Engineer: What surface of the target does this antibody Fv cover?

Analyst: It covers a largely hydrophobic patch on a sulfurtransferase from Geomonas, formed by helices and an adjoining loop, with basic side chains nearby. The structures and binding effects here all come from computation, with nothing measured.

Engineer: The target sequence is: MEPKELLERMKRNKGPVIVDVRTGLEFRRGHICGAHHAPTWKIFLGLAKLPADRGTELVVTCEHGPRAQITQKILHSRGYHNVTLLSGHMAGWRRSGMPVVK

The starting design is: VH: EVQLVESGGGLVKPGGSLKLSCAASGFTFSKSAMSWVRQSPEKRLEWVATIIQAIGEIYYPDSVKGRFTISRDNAKNTLYLQMSSLRSDDTAIYYCTRIKRGIPGADYWGQGTILTVSS VL: DIVVTQSPKFMSTSAGDRVSITCKARQDIGNDLNWYQQKPGQSPKLLIYRASNRHTGVPDRFTGSGSGTDFTLTISSVQSEDVADYFCQQVLDIEITFGAGTKLELK

Computed backbone of the complex, before any changes:
């Protein structure tokens, strides 16, 4: 999902659940408004708070891509089949001048 | 029966290096998340390293980052902690711990091995 | 760095008493708080995870409660084997932090 598309959908209150899989330190330094913090290690260990509805649309982001790709595979194996990645992740989000919160 | 047995502790001068080992048995070691937790002489607990090999992730707190390296040998069912640039405030009992899926804590702890860093 | 502050540091009680130990986080950590028990001469042992879930084998006299920033461990009727140090631990961040501990003694 492209950053502009995500931002536009959020403005219309029709956005997916945004899942930020970075560390807590990375998240506190700036994240997408309304993003749900769920580090990859928590998702792997079955410790993350994810929607009970496995059909929920999820957009997964990390800093550069690799953690999000692993997370997508884990979520698919657990019945979450509506999972896409944020193109460019948080590095791309910031390069595009998109808004962040703390 | 789950067992975690630490070894390799001892007396080291500041600036020195030491490698701890943890022998694991009674569970599927290769699929488990593993960590090290230390306890100071004042009984304060501090997490110092985690390895989750299945997702290729290793984590350290800032207090030990760059000085400590966690590793594992799945063929030997052994967890390691390589410590370098040791300081007096690294003096502690070092526990090998397991992190079980579904439980966000160390659900099993070894008996610990003692590191003393003293001039 | 998510500081958790544990109180009291020391508690002296009688067998059968109800006791409570508190843990306060500097920020909202949801239910990402654990409790550990360390008996004299032993390694720590997981007691409660995610604020309120008893680990396997933990007696039902141990109850965890709270969410957000304020958490409580309650022992409804203290037994002699409950003499230990108790530690809380936040697990919201990768930099996991522990409280300084509470020593429970019997009179």
């Amino acid at each position: 999902m492209e950053p502009k598309e995500l931002l536009e959908r959020m403005k219309r209150n029709k956005g997916p659940v945004i899942v930020d899989v970075r560390t807590g330190l990375e998240f506190r330094r700036g994240h997408i408004c309304g993003a749900h913090h769920a580090p990859t290690w928590k998702i792997f260990l079955g410790l993350a708070k994810l929607p009970a509805d496995r059909g929920t649309e999820l957009v997964v982001t990390c800093e550069h891509g690799p953690r999000a790709q692993i997370t997508q595979k884990i979520l698919h194996s657990r019945g979450y089949h509506n999972v896409t990645l944020l193109s460019g992740h948080m590095a791309g989000w910031r390069r595009s001048g998109m808004p962040v919160v703390k | 029966e789950v067992q975690l047995v630490e070894s390799g502790g001892g007396l080291v001068k500041p600036g020195g290096s030491l490698k701890l080992s943890c022998a694991a048995s009674g569970f599927t070691f290769s699929k488990s998340a593993m960590s090290w937790v230390r306890q100071s002489p004042e009984k304060r607990l501090e997490w110092v390293a985690t390895i989750i090999q299945a997702i290729g992730e290793i984590y350290y707190p800032d207090s030990v980052k760059g000085r400590f390296t966690i590793s594992r040998d799945n063929a030997k069912n052994t967890l390691y902690l390589q410590m370098s640039s040791l300081r007096s405030d690294d003096t502690a009992i070092y526990y090998c711990t397991r992190i079980k899926r579904g439980i966000p804590g160390a659900d099993y702890w070894g008996q610990g091995t003692i590191l003393t860093v003293s001039s | 760095d998510i500081v958790v502050t544990q109180s009291p540091k020391f508690m002296s009680t009688s067998a059968g008493d109800r006791v409570s130990i508190t843990c306060k986080a500097r920020q909202d950590i949801g239910n990402d708080l654990n409790w550990y028990q360390q008996k004299p001469g032993q390694s720590p042992k997981l007691l409660i995870y995610r604020a309120s879930n008893r680990h396997t084998g933990v007696p039902d006299r141990f109850t965890g409660s709270g969410s957000g920033t304020d958490f409580t461990l309650t022992i409804s009727s203290v037994q002699s084997e409950d003499v230990a140090d108790y530690f809380c631990q936040q697990v919201l961040d990768i930099e996991i932090t522990f409280g300084a501990g509470t020593k429970l003694e019997l009179k």

With each chain numbered sequentially rather than by an antibody scheme, what touches what?

Analyst: Heavy-chain I52, A54 and I55 gather around target F44, with the isoleucines also reaching W41. Heavy-chain R101 and P104 lie against target L45 and L47, respectively, and heavy-chain G102 makes a backbone-to-backbone hydrogen bond with L45. Light-chain D32 and D93 form salt bridges with target K42 and R28, respectively. The light-chain L92 backbone hydrogen-bonds to K42, and light-chain I94 rests on W41. This design is our initial reference.

Engineer: What does heavy-chain I103->M do in CDR-H3?

Analyst: Predicted affinity decreases, so the reference stands. The isoleucine only grazes target L47, and with methionine the model cannot place the binder reliably. So light a contact does not explain the loss.

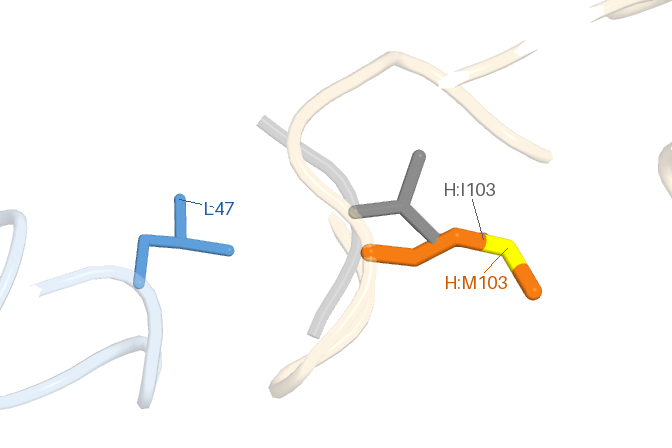
Heavy-chain I103->M is shown near target L47, with the old side chain gray, the new one orange and the target's residues blue. In every panel, a dashed line is a polar contact in that particular model; some don't hold up in repeat predictions, and the text doesn't count them.

Engineer: What about heavy-chain A54->Q and P104->G together with light-chain G30->S?

Analyst: This mutant is favored by the calculation and becomes the reference. In CDR-H2, Q54 lies against target F44 as alanine did. In CDR-H3, G104 keeps only a trace of proline's contact with target L47, while in CDR-L1, S30 brushes target K49 where glycine had no steady partner. Heavy-chain I99 also gains contact with target L45. Removing the rigid proline may let CDR-H3 settle differently, but no single substitution can take the credit.

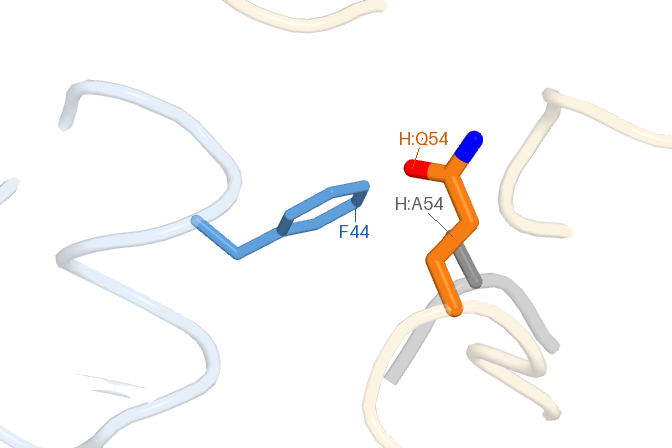
Heavy-chain A54->Q is shown with target F44.

Engineer: And heavy-chain R101->S, in CDR-H3?

Analyst: It is predicted to impair binding severely and is dropped. Arginine rests on target L45, despite sitting near the like charge of target R78. Serine removes that charge, yet no dependable complex emerges. The long aliphatic stem of arginine probably supplies packing that serine cannot.

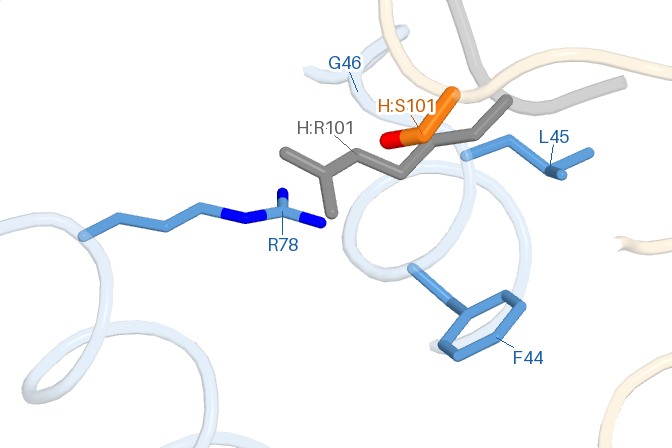
Heavy-chain R101->S is shown with target F44, L45, G46 and R78.

Engineer: How does heavy-chain I52->E fare in CDR-H2?

Analyst: The mutant is far less likely to bind, by the model, and we keep isoleucine. I52 sits against the ring of target F44, whereas the glutamate version has no well-defined binding mode. A carboxylate would likely pay heavily to shed its water beside this nonpolar surface.

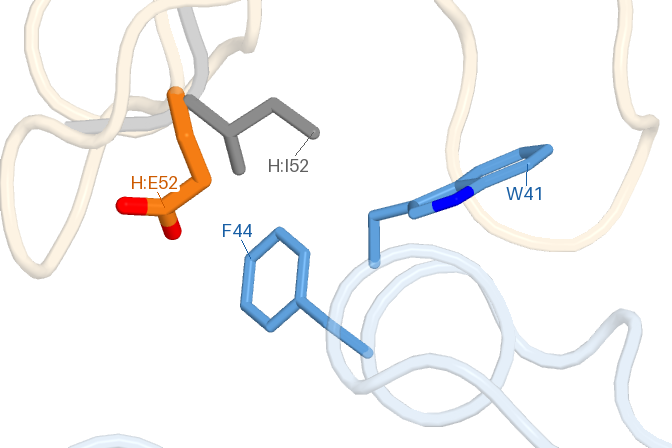
Heavy-chain I52->E is shown with target W41 and F44, the mutant laid onto the earlier design's pose.

Engineer: In the same loop, what happens with heavy-chain I55->F?

Analyst: The calculation strongly disfavors it, leaving the reference unchanged. Isoleucine nestles among target T40, W41, F44 and I70, and with phenylalanine the docking becomes uncertain. Both side chains are hydrophobic, so I infer that shape matters: a broad, flat ring may not fit where a compact, branched side chain does.

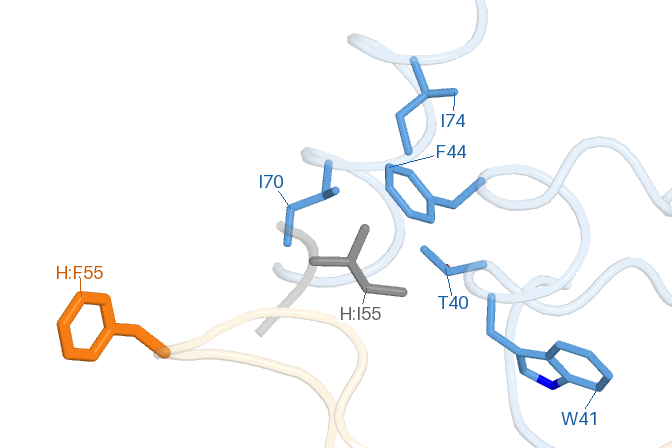
Heavy-chain I55->F is shown with target T40, W41, F44, I70 and I74, the mutant laid onto the earlier design's pose.

Engineer: What about heavy-chain E57->G, also in CDR-H2?

Analyst: It is predicted to be beneficial and is carried forward. Glutamate only skims target T40, W41 and R67, and glycine makes no lasting contact. With no new interaction to explain the gain, one possibility is relief from holding a poorly paired charge at the interface; another is a more accommodating loop backbone.

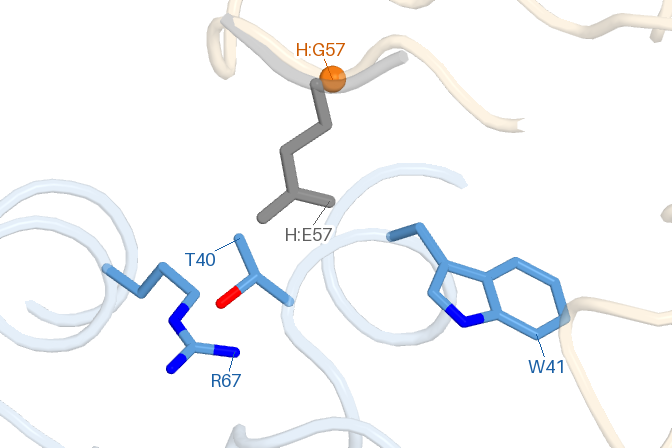
Heavy-chain E57->G is shown with target T40, W41 and R67.

Engineer: What does light-chain L92->E do in CDR-L3?

Analyst: Predicted affinity increases, and this mutant is the new reference. Leucine engages target K42 through a backbone hydrogen bond. Glutamate preserves that bond and adds a salt bridge to the same lysine. That probably accounts for the gain, since the acid here has a positive partner within reach.

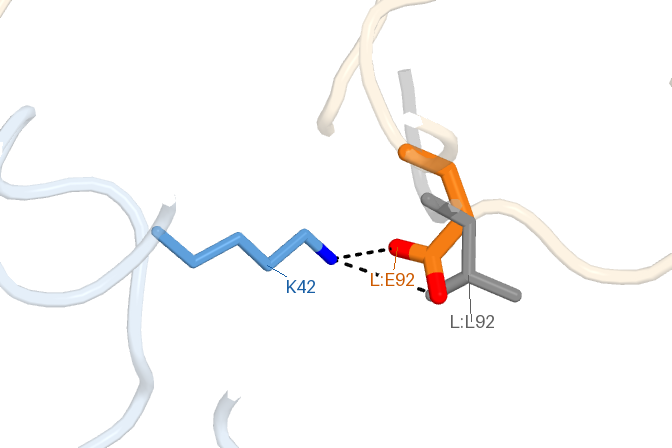
Light-chain L92->E is shown with target K42.

Engineer: Back in CDR-H3, what about heavy-chain I103->A?

Analyst: It is predicted to be strongly deleterious and is set aside. Locally, a faint contact with target L47 becomes faint contacts with L45 and L47. Farther off, heavy-chain I52 gains packing on target W41 and L45, while light-chain D32 loses its salt bridge to target K42. This suggests a shift across the interface, which may matter more than the contacts of alanine itself.

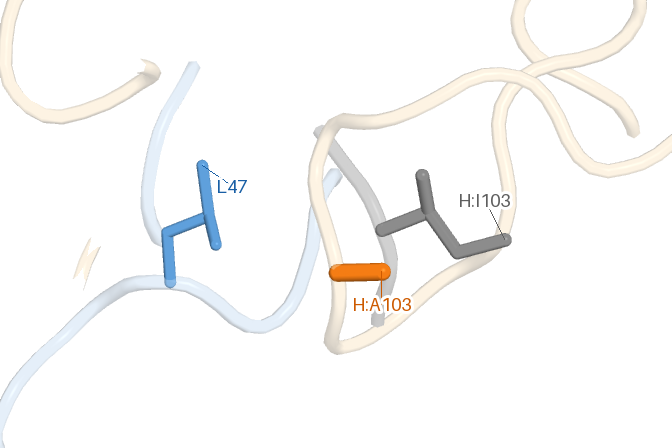
Heavy-chain I103->A is shown with target L47.

Engineer: Suppose heavy-chain R101->F and G104->L are combined with light-chain D32->Y?

Analyst: Predicted affinity decreases sharply, so none is kept. Arginine at this stage lies against target L45 and R78; F101 touches both and adds G46. Where glycine grazed target L47, L104 meets W41, L45 and L47. In CDR-L1, Y32 gives up the salt bridge to target K42, instead resting on L47 and hydrogen-bonding to its backbone. More contact evidently need not mean a better fit. Crowding or the lost bridge could contribute, but the substitutions cannot be judged separately.

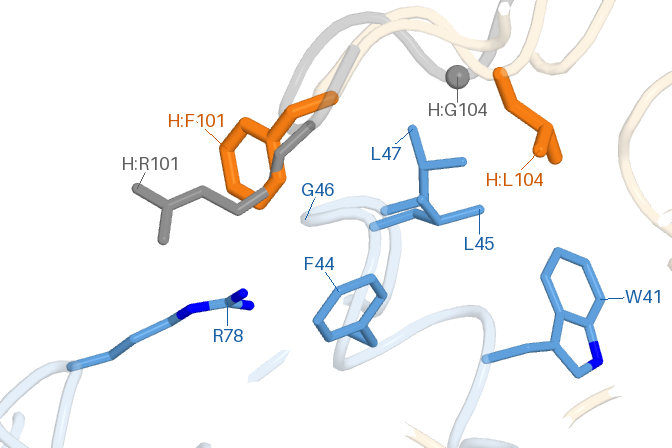
Heavy-chain R101->F and G104->L are shown with target W41, F44, L45, G46, L47 and R78.

Engineer: And light-chain D32->E, R50->L and D93->S together?

Analyst: By the model, this combination is much less likely to bind, and the reference holds. Beforehand, D32 pairs with target K42, R50 in CDR-L2 rests on target L47 and hydrogen-bonds to the G46 backbone, and D93 in CDR-L3 now just brushes target W41. The mutant yields no trustworthy arrangement. Leucine cannot make arginine's side-chain hydrogen bonds, but the other substitutions could equally be responsible.

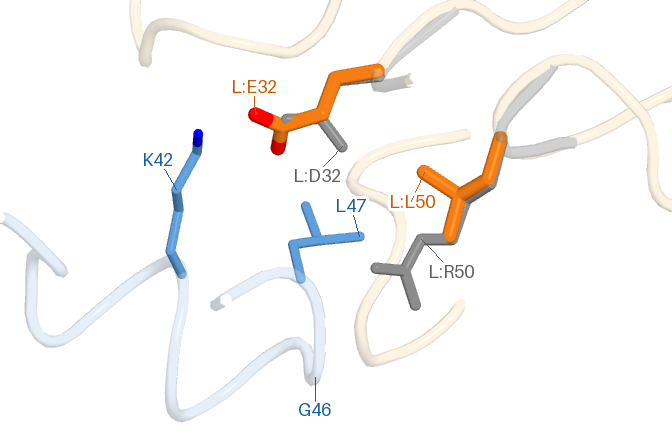
Light-chain D32->E and R50->L are shown with target K42, G46 and L47, the mutant laid onto the earlier design's pose.

Engineer: How about heavy-chain R101->E with light-chain D93->Y and I94->L?

Analyst: The set is heavily disfavored by the calculation and goes no further. In the reference, R101 contacts target L45 and R78, while in CDR-L3, D93 grazes target W41 and I94 lies firmly against it. The mutant's position on the target is unresolved. Glutamate could in principle attract R78, but it also puts an acid beside L45, and the surface facing W41 changes too, so the cause remains open.

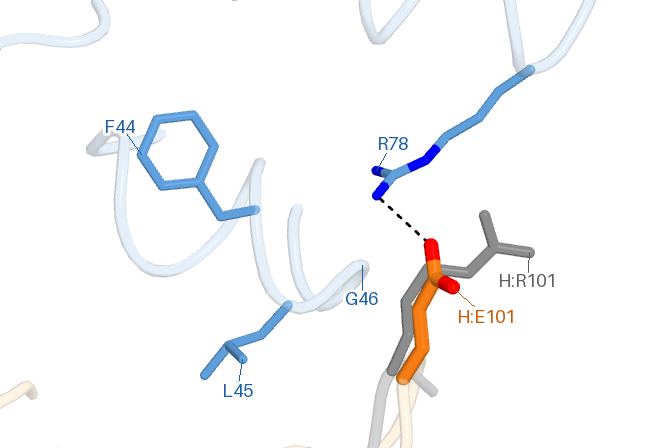
Heavy-chain R101->E is shown with target F44, L45, G46 and R78.

Engineer: What does light-chain D32->L do alone in CDR-L1?

Analyst: It is predicted to improve binding and joins the reference. The salt bridge to target K42 gives way to packing against target L47, and heavy-chain I52 gains contact with target L45. Since light-chain E92 already pairs with K42, hydrophobic contact may be worth more here than a second acid. Tyrosine also reaches L47, but its accompanying substitutions prevent a direct comparison.

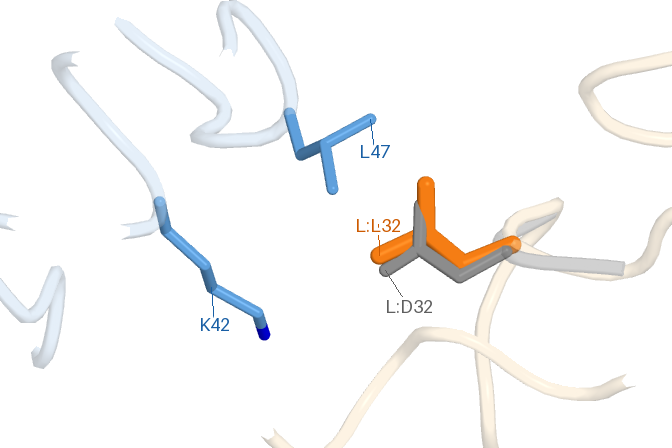
Light-chain D32->L is shown with target K42 and L47.

Engineer: And light-chain I94->W, in CDR-L3?

Analyst: The model predicts impaired binding, so isoleucine stays. Both side chains lie against target W41, and the contacts offer no clear explanation. The larger indole may simply be harder to accommodate.

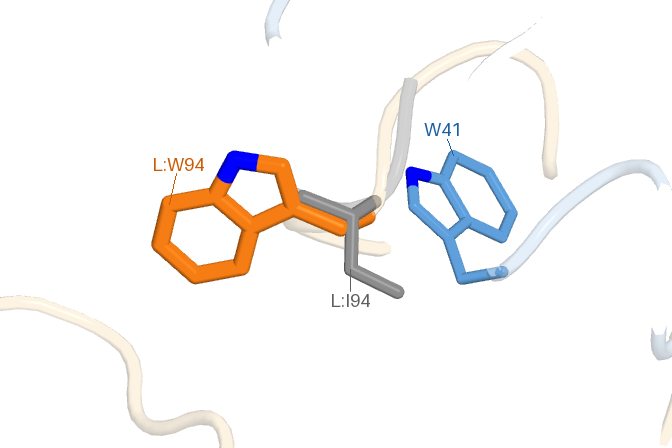
Light-chain I94->W is shown with target W41.

Engineer: What happens with heavy-chain R101->I?

Analyst: It is predicted to be neutral, and the reference keeps arginine. Isoleucine retains the packing on target L45, while both the contact with target R78 and the nearby like charge disappear. Alongside the serine result, this suggests that the position needs enough nonpolar surface to cover L45, with positive charge optional.

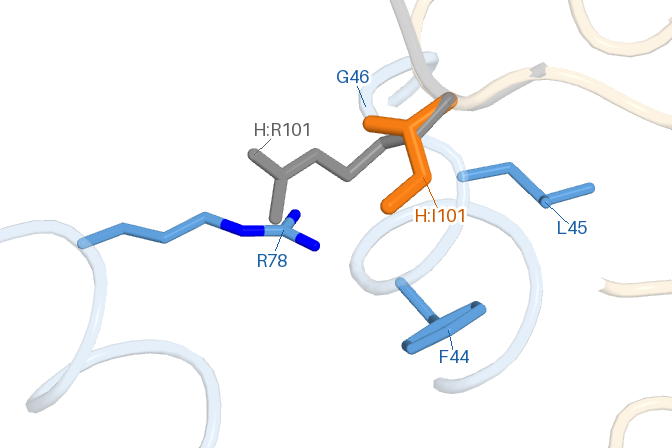
Heavy-chain R101->I is shown with target F44, L45, G46 and R78.

Engineer: What about heavy-chain Y59->D, in CDR-H2?

Analyst: Predicted affinity falls steeply, and tyrosine is retained. It has only marginal contact with target W41, and aspartate has no consistent contact at all. That hardly explains so large an effect. The ring may support neighboring binder residues, or a charge may be unwelcome near W41.

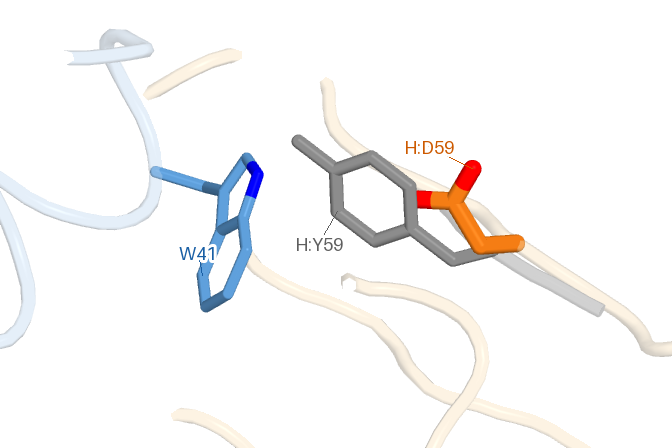
Heavy-chain Y59->D is shown with target W41.

Engineer: How does heavy-chain I103->A fare on the current reference?

Analyst: Predicted affinity is essentially unchanged, and the substitution is not adopted. Again, light contact with target L47 becomes light contact with L45 and L47. The background differs from the earlier alanine mutant only by light-chain D32->L, so there is no longer a D32 salt bridge to lose. That may explain the tolerance, and it shows how a substitution's predicted effect can depend on the other chain.

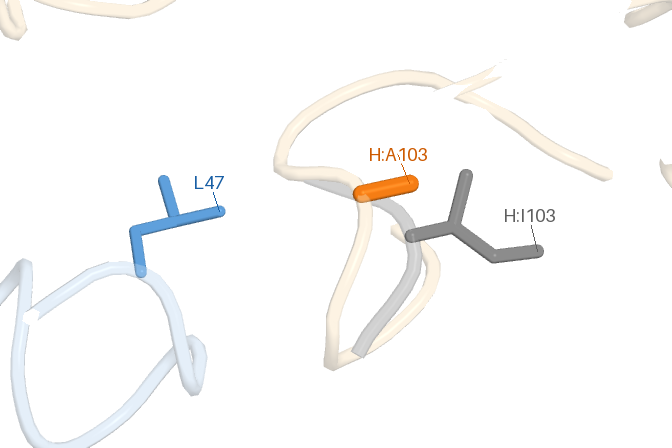
Heavy-chain I103->A is shown with target L47.

Engineer: Which design comes out best overall?

Analyst: The one carrying heavy-chain A54->Q, E57->G and P104->G with light-chain G30->S, D32->L and L92->E. It is far more likely to bind than the starting design, by the model, and its interface is predicted with confidence.

Its sequence is: VH: EVQLVESGGGLVKPGGSLKLSCAASGFTFSKSAMSWVRQSPEKRLEWVATIIQQIGGIYYPDSVKGRFTISRDNAKNTLYLQMSSLRSDDTAIYYCTRIKRGIGGADYWGQGTILTVSS VL: DIVVTQSPKFMSTSAGDRVSITCKARQDISNLLNWYQQKPGQSPKLLIYRASNRHTGVPDRFTGSGSGTDFTLTISSVQSEDVADYFCQQVEDIEITFGAGTKLELK

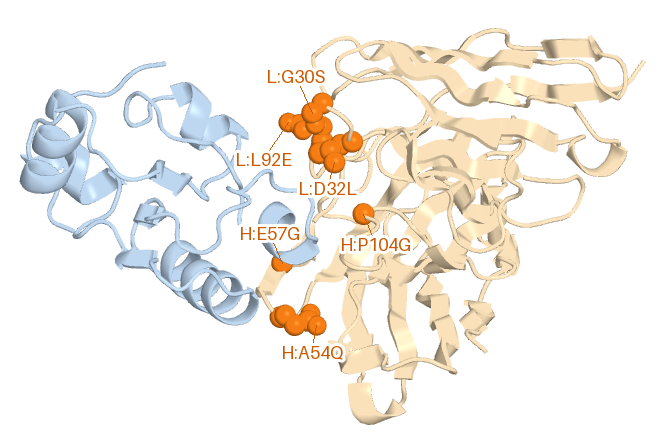
The whole final complex is shown with the target pale blue, the binder pale orange and the side chains that differ from the start as orange spheres.

Engineer: So what does this target want from a binder?

Analyst: The predictions favor well-fitted aliphatic side chains over target W41, F44, L45 and L47. Heavy-chain I55 sits among T40, W41, F44 and I70, heavy-chain I52 covers F44 and L45, and light-chain I94 covers W41. Heavy-chain Q54 also meets F44, though its own contribution is unknown. Target L45 takes packing from heavy-chain I99 and from arginine or isoleucine at heavy-chain 101, plus the backbone hydrogen bond from heavy-chain G102. Target L47 is covered by light-chain L32 and V91, and target K42 is well served by glutamate at light-chain 92.

The predictions also favor glycine over glutamate at heavy-chain 57, and keeping heavy-chain Y59 and I103 despite their slight contacts. They argue against acids at heavy-chain 52 and 59, serine at heavy-chain 101, methionine at heavy-chain 103, and large aromatic rings in place of the isoleucines at heavy-chain 55 and light-chain 94.